Interface edits in a nanobody designed against rat glutathione S-transferase alpha-1

Target, the C-terminal domain of rat glutathione S-transferase alpha-1: DMKERALIDMYTEGILDLTEMIMQLVICPPDQKEAKTALAKDRTKNRYLPAFEKVLKSHGQDYLVGNRLTRVDIHLLELLLYVEEFDASLLTSFPLLKAFKSRISSLPNVKKFLQPGSQRKLPV

Starting nanobody (VHH): EVQLVESGGGLVQPGRSLTLSCAASGFISSSNVVGWYRQAPGKQRELVAAIWLRVTKYADSVKGRFTISRDNAKNSIYLQMNSLRPEDTALYYCAAFSLSSEYSYWGQGTQVTVSS

The starting site lay across target helices, with a largely hydrophobic surface bordered by acidic residues. In the binder's CDR2 loop, Trp52 rested against target Thr19, Ile22, Met23 and Tyr82, Val55 covered an adjoining patch, and Arg54 formed a salt bridge with target Glu78. Binder Val33 in CDR1 met target Met23 and Val26, while Phe97 and Leu99 in CDR3 touched target Val26 and Tyr82, respectively.

All structures and outcomes were computed predictions, and nothing was measured in the laboratory. Each candidate was compared with its parent, the best design at that point. Edits always refer to the binder, and numbering is sequential along each chain, without an antibody scheme.

Candidate 1, with p.Leu99Trp and p.Ser101Leu, ranked lower than the parent. Trp99 kept the leucine's contact with target Tyr82 and added Ile22 and Val26, while binder Leu101 leaned on target Lys33. However, binder Lys57 left target Ile27, and binder Arg54 came near target Arg120. Repulsion between these arginines may have offset the added packing.

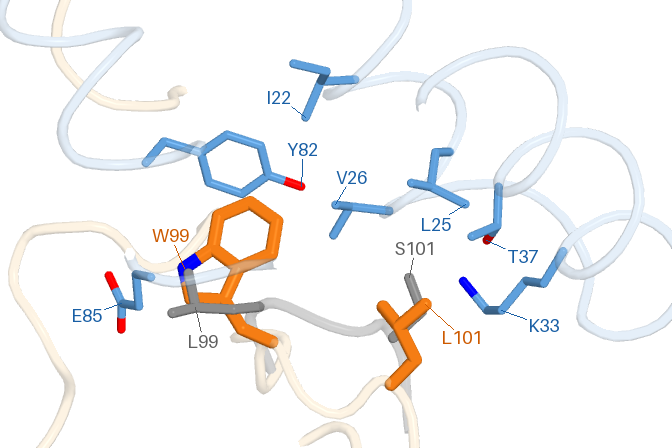
The p.Leu99Trp and p.Ser101Leu edits near target Ile22, Val26, Lys33 and Tyr82, with the parent overlaid on the new pose, old side chains gray, new ones orange and target residues blue. Dashes in these pictures mark polar contacts in a single prediction; the text follows the consensus of the predictions, so the two can differ.

In candidate 2, p.Ser98Pro and p.Ser101Pro weakened the modelled interaction. Both serines had only grazed the target around Val26, and the edited binder could not be placed reliably. Proline restricts the backbone, so the pair may have distorted CDR3.

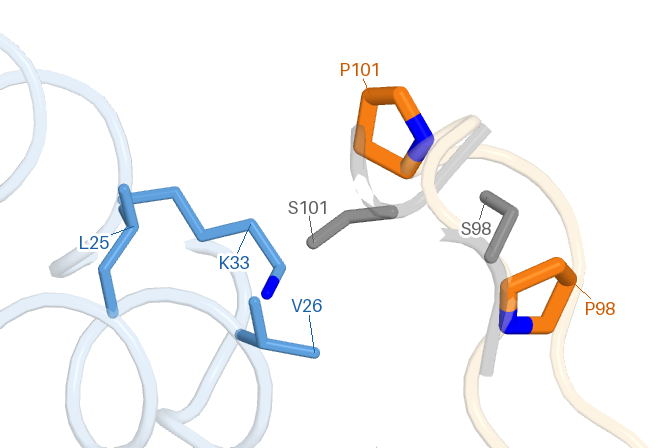
The p.Ser98Pro and p.Ser101Pro edits with target Leu25, Val26 and Lys33.

Candidate 3 combined p.Ser101Ala with p.Tyr103Asp and ranked lower. No dependable pose emerged. Binder Ser101 had merely brushed the target and Tyr103 had made no consistent contact, so the contacts did not explain the decline.

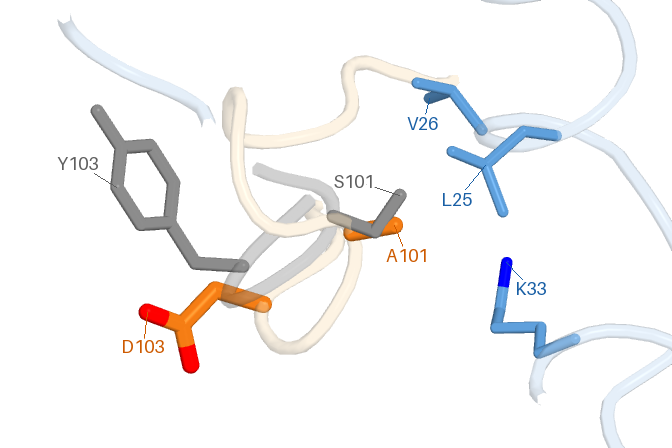
The p.Ser101Ala and p.Tyr103Asp edits with target Leu25, Val26 and Lys33.

With p.Phe27Val and p.Leu53Val, candidate 4 ranked about level with the parent and was not kept. Val27 reached target Pro116, where phenylalanine had lacked a steady partner, and the shorter side chain at position 53 exchanged target Thr19 and Glu78 for Tyr82. Target Arg120 gained a hydrogen bond from binder Ser30 but also lay against the like-charged binder Arg54, so gains and costs may have cancelled.

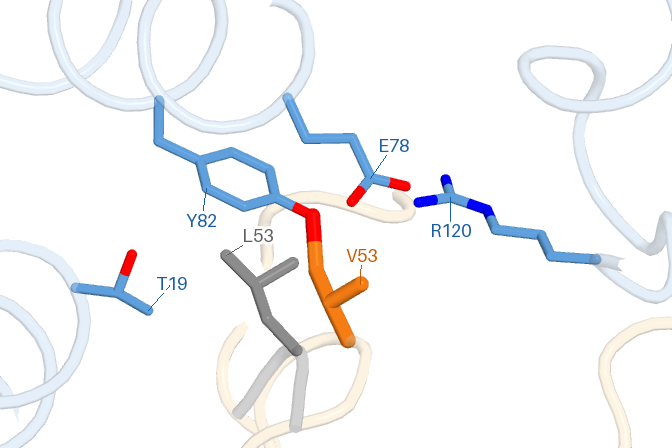
The p.Leu53Val edit among target Thr19, Glu78, Tyr82 and Arg120.

Candidate 5 carried p.Val55Lys and p.Leu99Met, and its modelled interaction was weaker. Val55 had packed against target Leu16, Thr19, Glu20 and Met23, and binder Leu99 against target Tyr82. Longer, more flexible side chains, one of them charged, may have fitted these surfaces less well, but the new pose was too uncertain to tell.

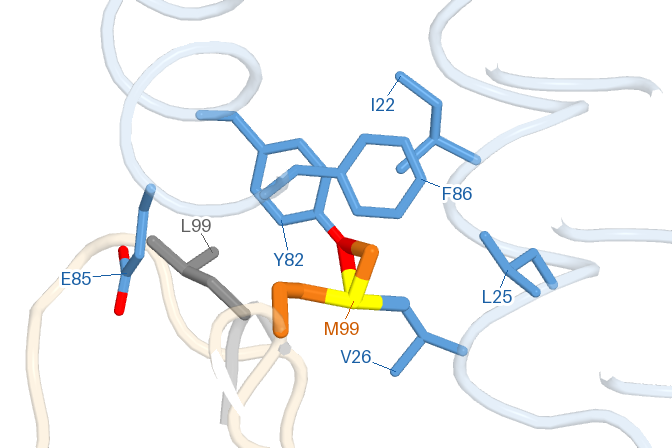
The p.Leu99Met edit near target Ile22, Val26, Tyr82 and Glu85.

The edits p.Val55Arg and p.Ser101Trp placed candidate 6 lower than the parent. They replaced a compact, well-packed valine and a peripheral serine with much larger residues. Either could have disturbed the fit, and no reliable arrangement was available to distinguish them.

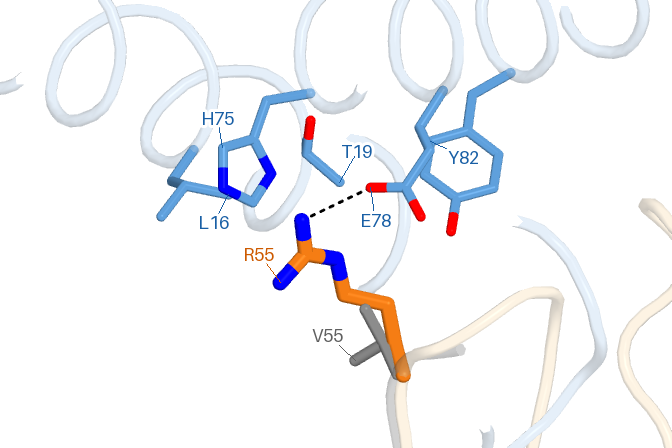
The p.Val55Arg edit with target Leu16, Thr19, His75, Glu78 and Tyr82, the parent overlaid on the new pose.

Candidate 7, bearing p.Phe27Trp and p.Leu99His, probably ranked lower. Trp27 found target Gly117 and Gln119, while binder His99 stayed against target Tyr82 and added hydrogen bonds to it and to Glu85. Binder Val33 and Leu47 took over from Lys57 on target Ile27. Yet the salt bridge from binder Arg54 to target Glu78 disappeared, as did the packing of binder Phe97 on target Val26. These losses may have outweighed the new bonds.

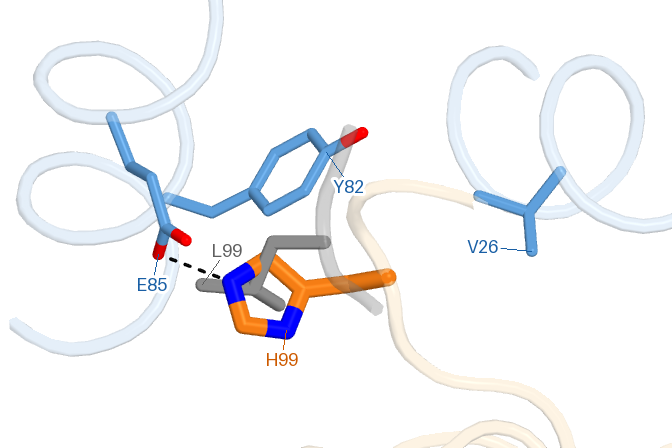
The p.Leu99His edit beside target Val26, Tyr82 and Glu85.

In candidate 8, p.Ser98Gly and p.Ser104Glu left the modelled interaction essentially unchanged, and the parent was retained. Position 98 still skimmed target Val26, and position 104 still had no stable partner. A new hydrogen bond from binder Ser30 to target Arg120 brought no evident benefit.

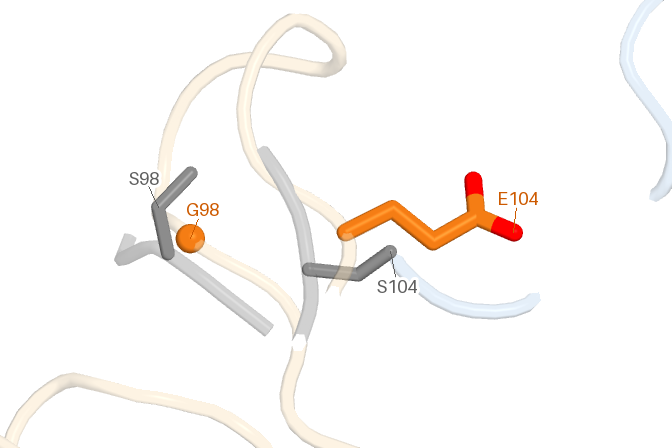
The p.Ser98Gly and p.Ser104Glu edits, with no target residue near enough to draw.

Candidate 9 paired p.Val55Tyr with p.Thr56Ile and ranked lower. Its position on the target was unresolved. Thr56 had only lightly touched target Met23, whereas binder Val55 had been closely packed, making the bulky tyrosine a plausible but unproven cause.

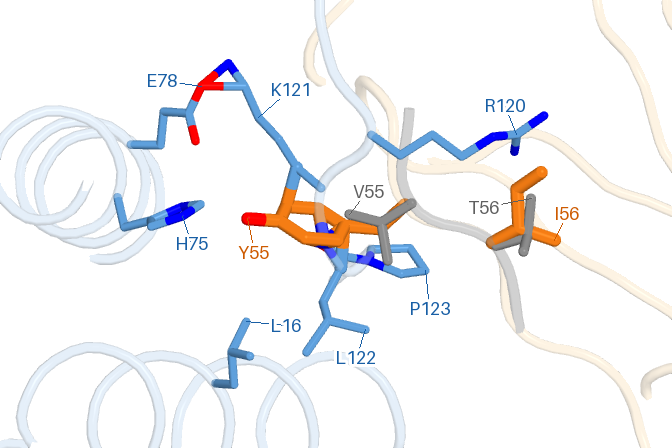
The p.Val55Tyr and p.Thr56Ile edits with target Leu16, His75, Glu78 and Arg120, the parent overlaid on the new pose.

After p.Arg54Gly and p.Leu99Val in candidate 10, the modelled interaction became weaker. Glycine removed the side chain that had contacted target His75 and paired with Glu78, and valine shortened the one facing target Tyr82. Either loss could have mattered, although the model gave no trustworthy pose.

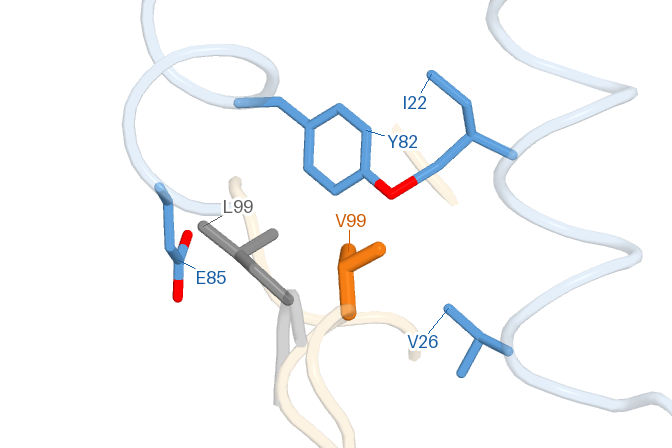
The p.Leu99Val edit near target Ile22, Val26, Tyr82 and Glu85.

Candidate 11, with p.Phe27Tyr and p.Ala50Tyr, ranked far lower. Phe27 had made no steady contact, but the small Ala50 had sat just within reach of target Met23 and Ile27. A ring there may have crowded the interface, an inference that the uncertain pose could not confirm. The starting design remained the parent.

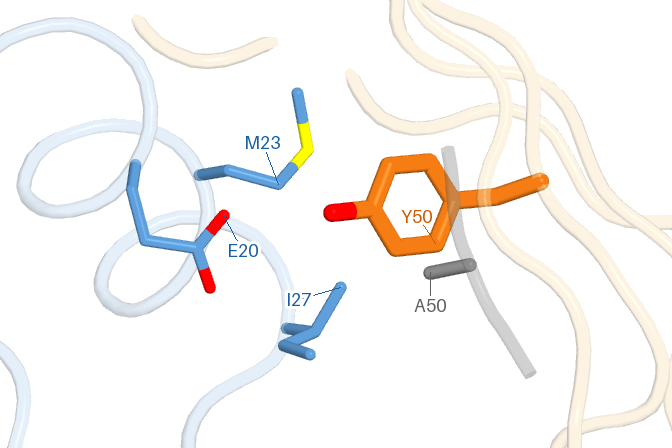
The p.Ala50Tyr edit with target Glu20, Met23 and Ile27.

Candidate 12, with p.Lys57Leu and p.Ser100Thr, ranked higher and became the parent. Lys57 had rested on target Ile27; leucine instead lay against target Glu20 and Met23, while binder Phe97 picked up target Ile27. Position 100 had no steady contact before or after. A nonpolar side chain beside the methionine was a plausible source of the gain, though the edits were not tested separately.

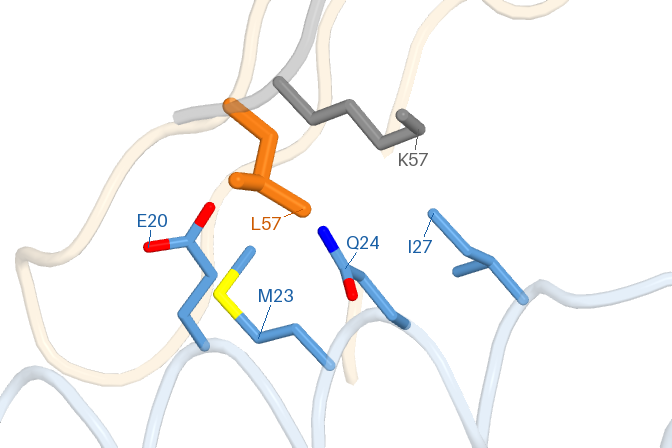
The p.Lys57Leu edit beside target Glu20, Met23, Gln24 and Ile27.

In candidate 13, p.Ser30Asp and p.Arg54His strengthened the modelled interaction, and both were carried forward. Asp30 formed a salt bridge with target Arg120, where the parent's serine had lacked a stable contact. Binder His54 replaced the salt bridge to target Glu78 with a hydrogen bond and packed against target His75 and Leu122. In the binder framework, Asn72 gained hydrogen bonds to target Ser118 and Gln119, while binder Ala73 lost contact with the latter. Both edits made the binder less positive near target Arg120, which may have suited that loop.

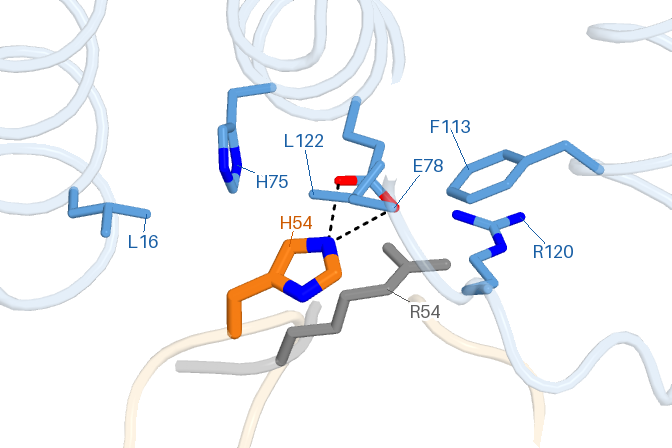
The p.Arg54His edit among target His75, Glu78, Arg120 and Leu122.

Candidate 14 introduced p.His54Arg and p.Ser101Ala, ranked about the same and was set aside. Arg54 recovered the salt bridge to target Glu78 and bonded to the backbone of target Arg120. Binder Ala101 gave up hydrogen bonds that the serine had by then formed with target Val26 and Lys33. The tolerated reversal hinted that binder Asp30 had mattered more than His54 in the preceding gain, although the second edit clouded the comparison.

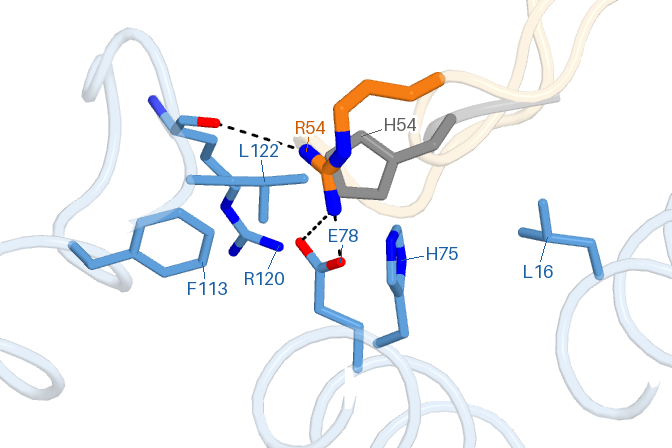
The p.His54Arg edit among target His75, Glu78, Arg120 and Leu122.

For candidate 15, p.Val55Arg and p.Phe97Leu produced no appreciable change in rank, and neither was adopted. The binder took a different pose, in which Arg55 formed salt bridges with target Glu13, Asp17 and Glu20. Binder Leu97 lost the phenylalanine's contact with target Ile27 and only grazed target Leu122. The acidic patch apparently could accommodate arginine, but in another arrangement and with no net advantage.

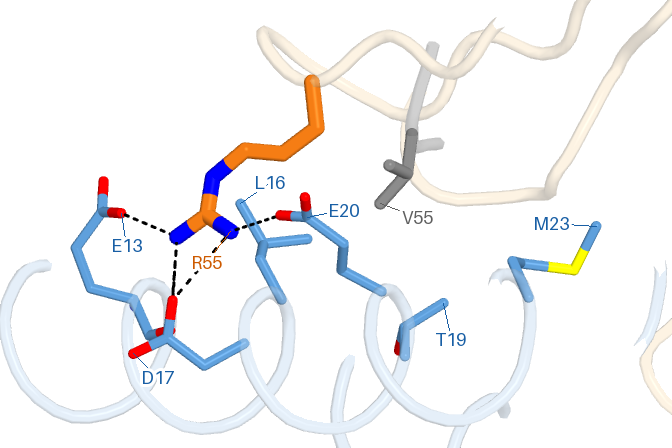
The p.Val55Arg edit with target Glu13, Leu16, Asp17 and Glu20.

Candidate 16 combined p.Thr56Val with p.Leu99Ile, ranked slightly higher and was kept. Position 56 made no lasting contact in either form. Ile99 retained target Tyr82 and traded target Glu85 for Val26, a more hydrophobic partner that might account for the small gain.

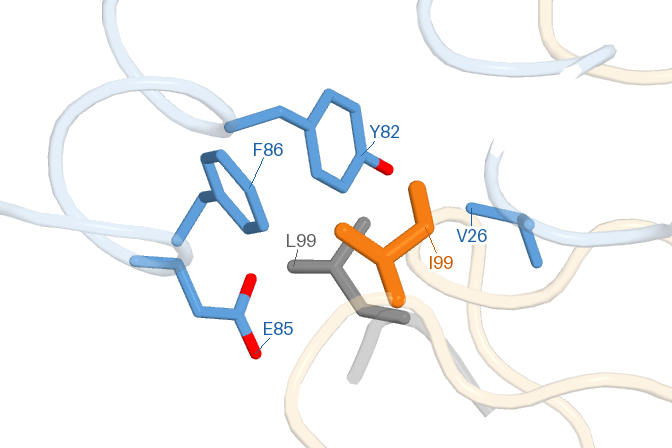
The p.Leu99Ile edit beside target Val26, Tyr82, Glu85 and Phe86.

Candidate 16 was the best design overall, carrying p.Ser30Asp, p.Arg54His, p.Thr56Val, p.Lys57Leu, p.Leu99Ile and p.Ser100Thr. It ranked far higher than the start, and its interface was predicted with moderate confidence.

Final nanobody: EVQLVESGGGLVQPGRSLTLSCAASGFISDSNVVGWYRQAPGKQRELVAAIWLHVVLYADSVKGRFTISRDNAKNSIYLQMNSLRPEDTALYYCAAFSITSEYSYWGQGTQVTVSS

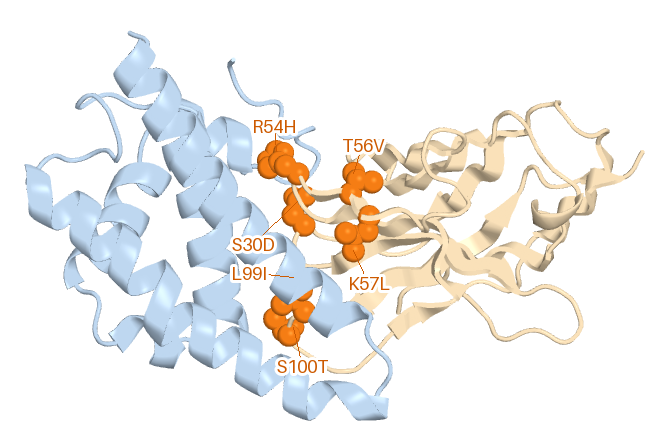
The whole final complex, with the target pale blue, the binder pale orange and side chains that differ from the start shown as orange spheres.

Taken together, the predictions favored a hydrophobic centre, with binder Val33, Trp52, Val55, Leu57 and Phe97 covering the target's helical surface from Leu16 to Ile27, and an aliphatic residue such as Ile99 against target Val26 and Tyr82. At the edge they favored complementary polar groups: an acidic binder residue 30 facing target Arg120, histidine or arginine at binder position 54 for target Glu78, and framework Asp71 and Asn72 hydrogen bonding to the target loop around Gln119. They generally disfavored bulky residues at binder positions 50 and 55, prolines at 98 and 101, and loss of the side chain at 54. Because every candidate carried paired edits, these preferences for individual positions remained inferences.